# Designing a minibinder against an Arthrobacter DUF6318 domain-containing protein

Target: MPVLPAKAKEFSKAGLEAFATYWYSTLGYAFETGDSAPMMAISDPACQTCAAMKKAVQNEHAGGKWIVGGRMVVQSVTGNIAPAPDGSYQTITMVRQENVKYYNADTSLSEDMGVTTSIADIVVTHYVNGHWIAKTVEHLQGSKGN

Starting binder: NEEEYLILQAMVAYLLYLAKRGSFEEFYIFFEGWDASPEDIFKTLKIGLDQIEELYDKSEDPEDKEKLKNFIKQLKELIKEYEKKNQ

Here is the predicted structure of the unmutated complex.
Amino acid sequence: MPVLPAKAKEFSKAGLEAFATYWYSTLGYAFETGDSAPMMAISDPACQTCAAMKKAVQNEHAGGKWIVGGRMVVQSVTGNIAPAPDGSYQTITMVRQENVKYYNADTSLSEDMGVTTSIADIVVTHYVNGHWIAKTVEHLQGSKGN
Amino acid sequence: NEEEYLILQAMVAYLLYLAKRGSFEEFYIFFEGWDASPEDIFKTLKIGLDQIEELYDKSEDPEDKEKLKNFIKQLKELIKEYEKKNQ
Repeated sequence: MPVLPAKAKEFSKAGLEAFATYWYSTLGYAFETGDSAPMMAISDPACQTCAAMKKAVQNEHAGGKWIVGGRMVVQSVTGNIAPAPDGSYQTITMVRQENVKYYNADTSLSEDMGVTTSIADIVVTHYVNGHWIAKTVEHLQGSKGN
Repeated sequence: NEEEYLILQAMVAYLLYLAKRGSFEEFYIFFEGWDASPEDIFKTLKIGLDQIEELYDKSEDPEDKEKLKNFIKQLKELIKEYEKKNQ
């Protein structure tokens, strides 16, 4: 069970960066266990990417199915404590997900995602009532197969 | 050095992301707060400019080309400022 670090509660560049790093640890936990509650607890209910990840993880752990791997590795994190024009705070990350294997309830391998590559993300946050909340998390490239 | 390279890659990706949106003001605000060496900043701007110009050349939508053209103009002005500081 991941626990929100004290640093990730601070209104500072380091706090923002710690929050973004923690968010990815909750995504990895959701993959491994099917428990997306820690991720959703620090994410805005309107975050569509967060909700999509919750649903995907829930579906792949349903009916005796499970996932092995999927731990998120945050390779770099660069936050800016100066707010963007819309009042949000942005953190740019380079992240990699460790190999993900999907298993059927009968223990057969459904899919092995194989070798993974690093991807650049943006984590958009708000600071409200003394804590950070993820508003959106997006891939900076935004498209497949170019 | 590996971490520095990954940060560079991420910042170039961010610059392209904002160029596609025509959002130079958002980049400029983030860039002012980016705690990096003048050398790393300059390198990011130059690599980003090259990639954005390539995207401009490939773009067929006139509205997209106009956004990219305006972004490129502002980015070139910013690079000129950094060239002066590095002399």

Nothing here has been tested at the bench: all structures and outcomes are computed predictions.

## Candidate 1

The reference, meaning the best design so far, begins as the starting binder. What does Tyr17→Met in its first helix do?

Result: The candidate ranks lower. Tyr17 lies against target Ile122 and Leu140 and hydrogen-bonds to Glu138, whereas methionine keeps only Leu140. The ring and its hydroxyl probably both help. Binder Met11 also loses target Thr78.

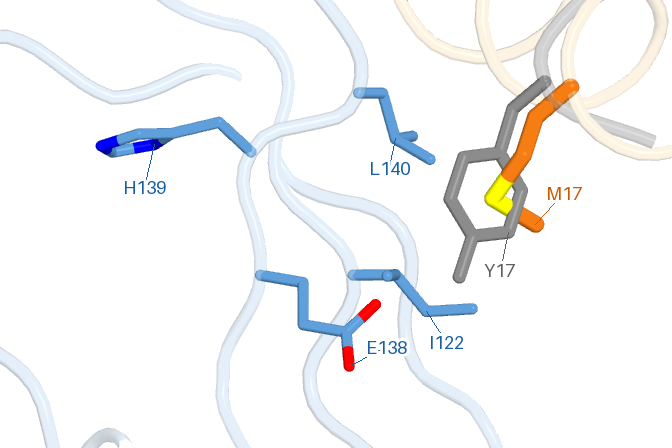
Tyr17→Met near target Ile122, Glu138 and Leu140, with the old side chain gray, the new one orange and target residues blue. Each close-up shows one of several predicted models, with close polar atoms joined by dashes; the description keeps to bonds found in a majority of the models.

## Candidate 2

How does the binder fare with Ile7→Leu, Ala10→Val and Ala13→Gly, all in helix 1?

Result: It ranks far lower, with no reliable placement on the target. In the reference, Ile7 grazes target Ser76 and Thr78, Ala10 sits near Ile92 and Met94, and Ala13 rests on Leu140. Valine may crowd the surface and glycine may loosen the helix, but their effects cannot be separated.

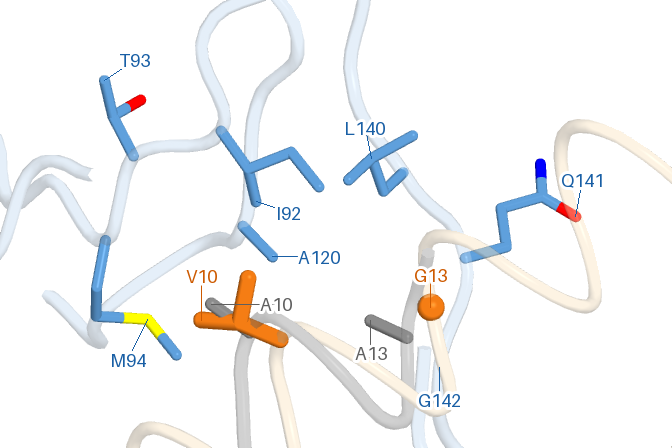
Ala10→Val and Ala13→Gly near target Ile92, Met94 and Leu140.

## Candidate 3

What follows from Leu6→Lys and Tyr14→Arg in helix 1, with Phe30→Leu in helix 2?

Result: A much lower rank, and an uncertain binding position. Leu6 originally meets target Gln75 and Met94. Tyr14 covers Ile92, Ile122 and Leu140 while hydrogen-bonding to Gln90, and Phe30 spans Thr78 to Asn80, Gln90 and Ile92. Placing charges against nonpolar groups and removing two rings could each be costly.

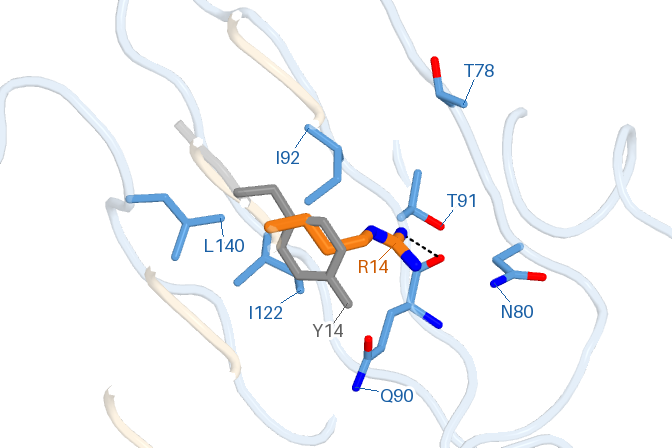
Tyr14→Arg near target Gln90, Ile92, Ile122 and Leu140.

## Candidate 4

How do Tyr14→Ile, Tyr17→Trp and Glu25→Arg work together?

Result: This combination ranks far lower and yields no trustworthy complex. Both tyrosines, which share target Ile122 and Leu140, give up their hydroxyls and change shape. Binder Glu25, beside target Pro85 in the reference, reverses charge. No single cause can be assigned.

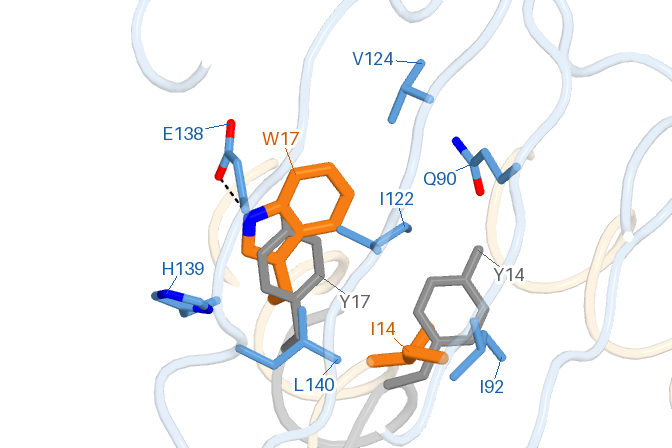
Tyr14→Ile and Tyr17→Trp near target Gln90, Ile122, Glu138 and Leu140.

## Candidate 5

What happens with Phe30→Trp alone?

Result: The larger ring ranks lower. It keeps target Thr78, Asn80 and Ile92 but loses Gly79 and Gln90, and binder Met11 again leaves Thr78. Phenylalanine's shape seems to suit this spot better.

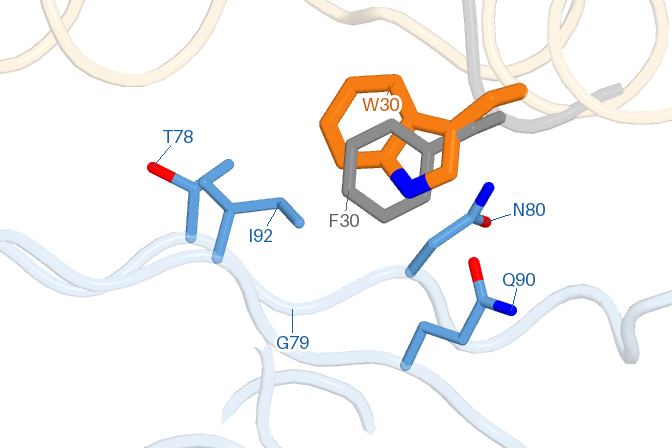
Phe30→Trp near target Thr78, Gly79, Asn80, Gln90 and Ile92.

## Candidate 6

Where do Ala13→Asp and Phe30→His leave the design?

Result: Far lower than the reference. Asp13 exchanges target Leu140 for Ala120 and Gln141, hydrogen-bonding to the latter. His30 retains only Asn80 and Ile92, and binder Met11 loses Thr78. Polar groups replacing nonpolar packing plausibly cost more than the new bond returns.

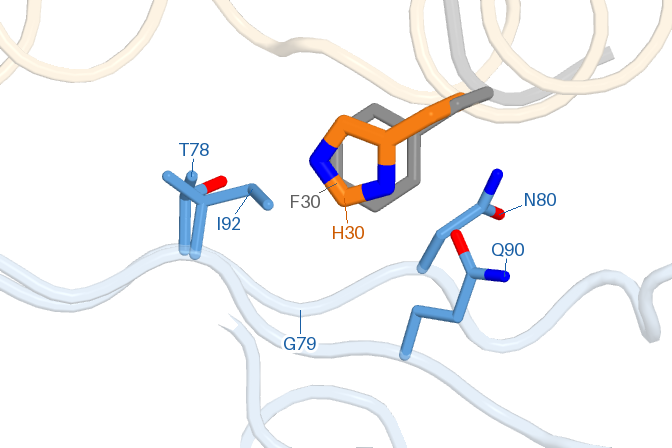
Phe30→His near target Thr78, Asn80, Gln90 and Ile92.

## Candidate 7

Does Arg21→Lys, late in helix 1, matter?

Result: The rank is essentially unchanged. Arginine only brushes target Glu138, and lysine keeps the charge without any lasting contact, so little appears to be at stake. Binder Ala13 picks up target Gln141.

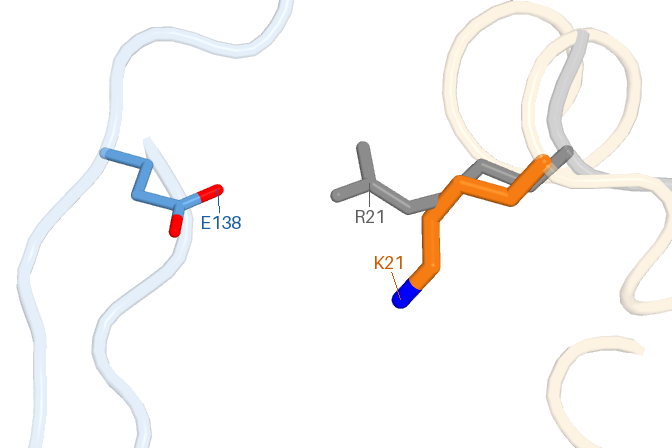
Arg21→Lys near target Glu138.

## Candidate 8

What is the effect of Met11→Ala in helix 1?

Result: The design ranks lower. Methionine reaches target Thr78 and Ile92, while alanine scarcely reaches Ile92. Binder Phe30 also loses target Asn80 and Gln90, and binder Glu26 drops its hydrogen bond to Gln90 and approaches the like-charged Asp86. The long side chain may help seat helix 2.

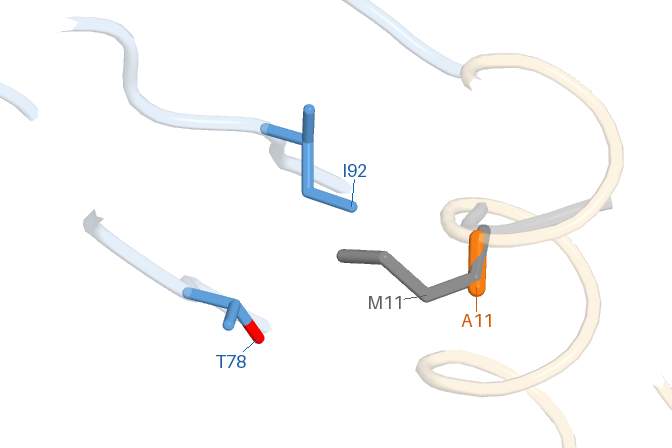
Met11→Ala near target Thr78 and Ile92.

## Candidate 9

How does Tyr14→Arg perform alongside Glu25→Gln?

Result: It ranks far lower, and no dependable arrangement emerges. Glutamine is about the size of the glutamate that meets target Pro85. The likelier cause is therefore arginine's charge facing target Ile92, Ile122 and Leu140, though this pair cannot prove it.

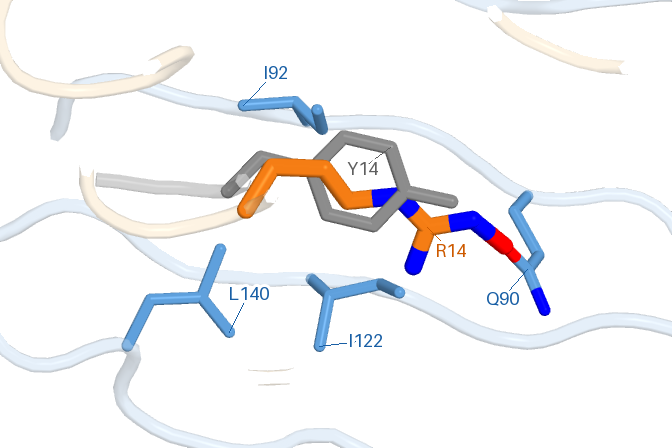
Tyr14→Arg near target Gln90, Ile92, Ile122 and Leu140.

## Candidate 10

What about Tyr14→Arg with Tyr17→Thr and Glu26→Gln?

Result: Again the rank is much lower and the placement unresolved. Both rings over target Ile122 and Leu140 disappear, probably a bigger disturbance than neutralizing Glu26 beside target Pro85 and Gln90.

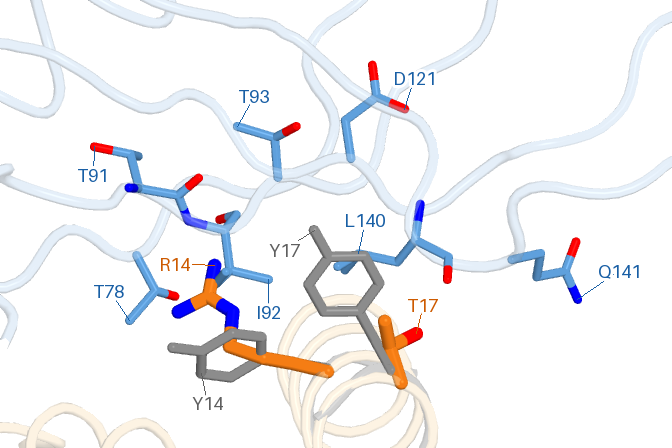
Tyr14→Arg and Tyr17→Thr, overlaid on the reference's pose, near target Ile92 and Leu140.

## Candidate 11

What does Glu26→Tyr in helix 2 do by itself?

Result: It ranks higher and becomes the reference. Glutamate touches target Pro85 and hydrogen-bonds to Gln90; tyrosine gives up Gln90 and lies along the loop at Ala84, Pro85 and Asp86. Aromatic rings pack well on proline, and removing a negative charge near Asp86 may also help. Binder Ala13 gains target Gln141, while binder Met11 loses Thr78, so that contact looks dispensable.

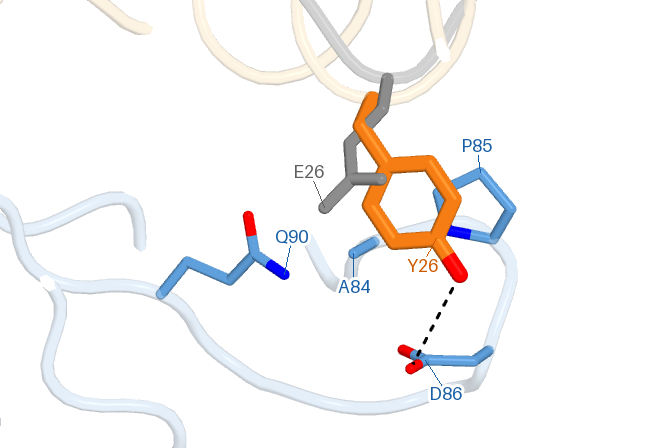
Glu26→Tyr near target Ala84, Pro85, Asp86 and Gln90.

## Candidate 12

How does the design respond to Leu6→Tyr, Gly33→Asn in helix 2 and Glu60→Lys in a loop?

Result: The candidate ranks higher, and all three substitutions carry forward. Tyr6 keeps leucine's packing on target Gln75 and Met94 and adds a hydrogen bond to Gln75. Asn33 grazes target Ala82 as well as Asn80, which glycine already skims. Position 60 has no stable contact either way, and binder Phe30 loses target Gly79. Tyr6 is a plausible contributor, but the credit belongs to the group.

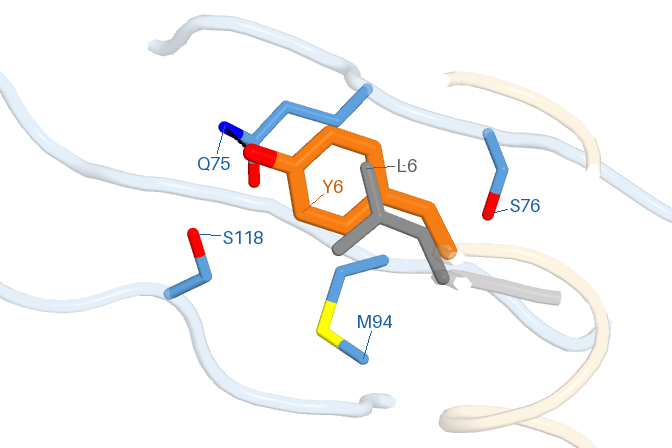
Leu6→Tyr near target Gln75 and Met94.

## Candidate 13

What comes of Tyr14→Leu with Lys20→His in helix 1?

Result: The pair ranks lower. Leu14 holds only target Ile92, losing Ile122, Leu140 and the hydrogen bond to Gln90. His20 forfeits just a faint touch on target Asn146. Binder Tyr26 leaves the target loop for Ile122, while binder Ala10 and Ile29 gain Ile92 and Ala84, respectively. The rearrangement suggests that a nonpolar side chain alone cannot replace Tyr14.

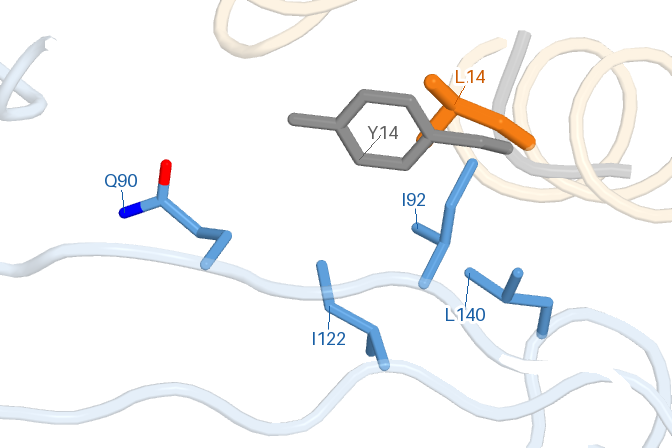
Tyr14→Leu near target Gln90, Ile92, Ile122 and Leu140.

## Candidate 14

How do Ile7→Thr and Leu18→Met, both in helix 1, compare with the reference?

Result: Together they rank higher, giving a new reference. Threonine's hydroxyl allows a hydrogen bond to target Ser76, which isoleucine only grazes. Met18 lightly touches target Gln90 and Ile122, where leucine has no regular contact. Binder Tyr14 adds packing on target Gln90, Tyr26 hydrogen-bonds to Asp86 and Phe30 regains Gly79, although binder Gln9 loses Met94. Either substitution could underlie this apparently closer fit.

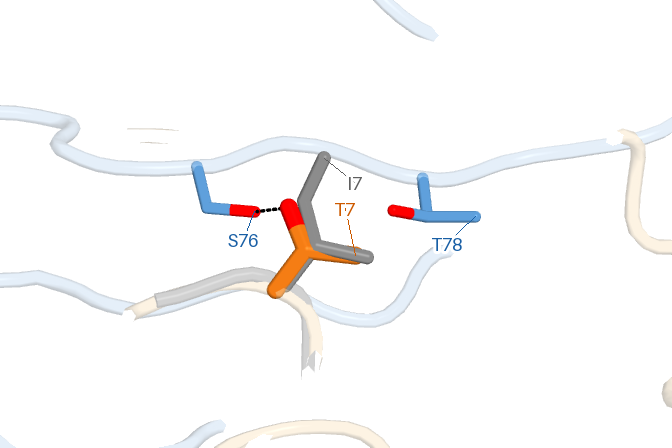
Ile7→Thr near target Ser76 and Thr78.

## Candidate 15

What do Asn1→Ser at the terminus, Lys20→Arg and Asp57→Glu in helix 3 change?

Result: The candidate ranks about level, so the reference stays. Lys20 skims target Ser143 and Gly145, while arginine hydrogen-bonds to the backbone of Leu140 and Ser143. Positions 1 and 57 make no lasting target contact before or after.

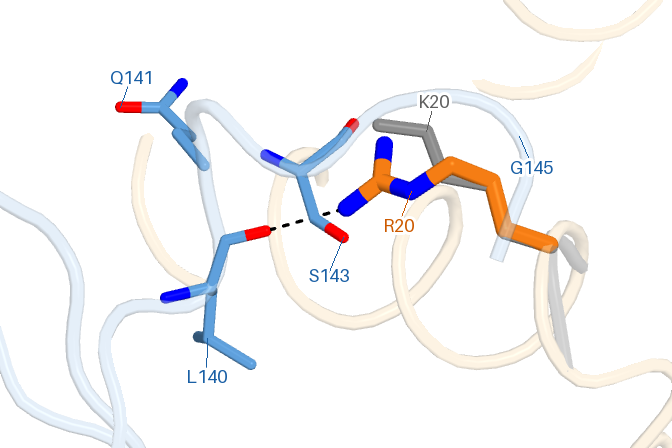
Lys20→Arg near target Leu140, Ser143 and Gly145.

## Candidate 16

And Lys20→Arg on its own?

Result: The rank holds steady, and lysine is kept. Arginine replaces the light touches on target Ser143 and Gly145 with a hydrogen bond to Leu140's backbone. The contacts do not explain why this brings no gain.

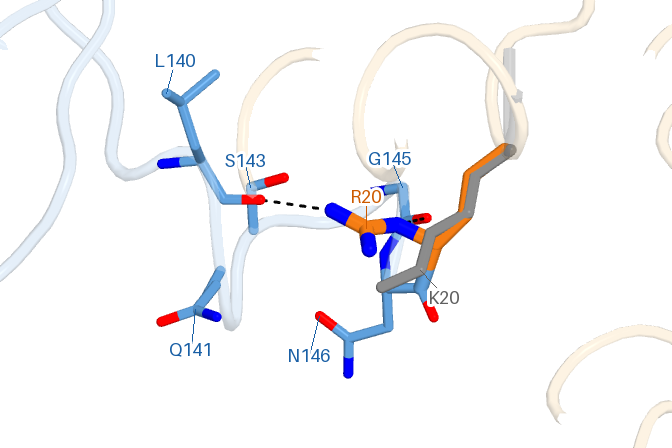
Lys20→Arg near target Leu140, Ser143 and Gly145.

## What this target wants from a binder

Candidate 14 is the best overall, ranking far higher than the start with a confidently predicted interface. It carries Leu6→Tyr, Ile7→Thr, Leu18→Met, Glu26→Tyr, Gly33→Asn and Glu60→Lys.

Final binder: NEEEYYTLQAMVAYLLYMAKRGSFEYFYIFFENWDASPEDIFKTLKIGLDQIEELYDKSKDPEDKEKLKNFIKQLKELIKEYEKKNQ

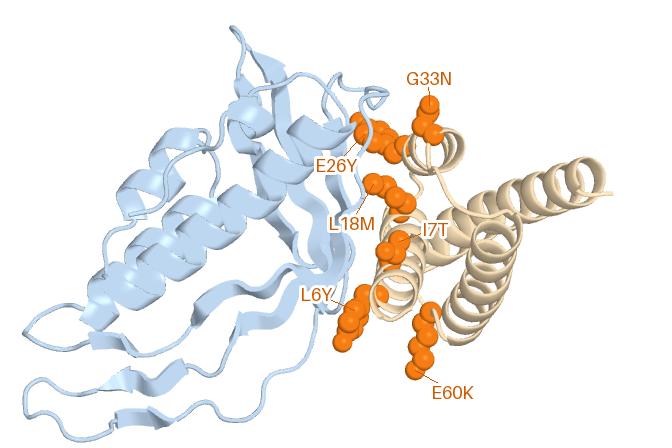
The final complex, with the target pale blue, the binder pale orange and side chains that differ from the start as orange spheres.

On binder helix 1, the predictions favor tyrosines at 14 and 17, covering the target's nonpolar Ile92, Ile122 and Leu140 patch while hydrogen-bonding to Gln90 and Glu138. Position 11 suits a long nonpolar side chain against target Ile92. The hydroxyls of binder Tyr6 and Thr7 find target Gln75 and Ser76, though their benefit appears only in combinations.

On helix 2, the predictions favor phenylalanine at 30, between target Thr78, Asn80 and Ile92, and tyrosine at 26, along the target's Pro85 loop.

They argue against shortening binder Met11, trading Tyr17 for methionine or enlarging Phe30. Less directly, they favor keeping Tyr14 and the alanines at 10 and 13, since every combination replacing any of them ranks lower. Exchanging lysine and arginine at 20 or 21 makes little predicted difference, even when it adds a hydrogen bond.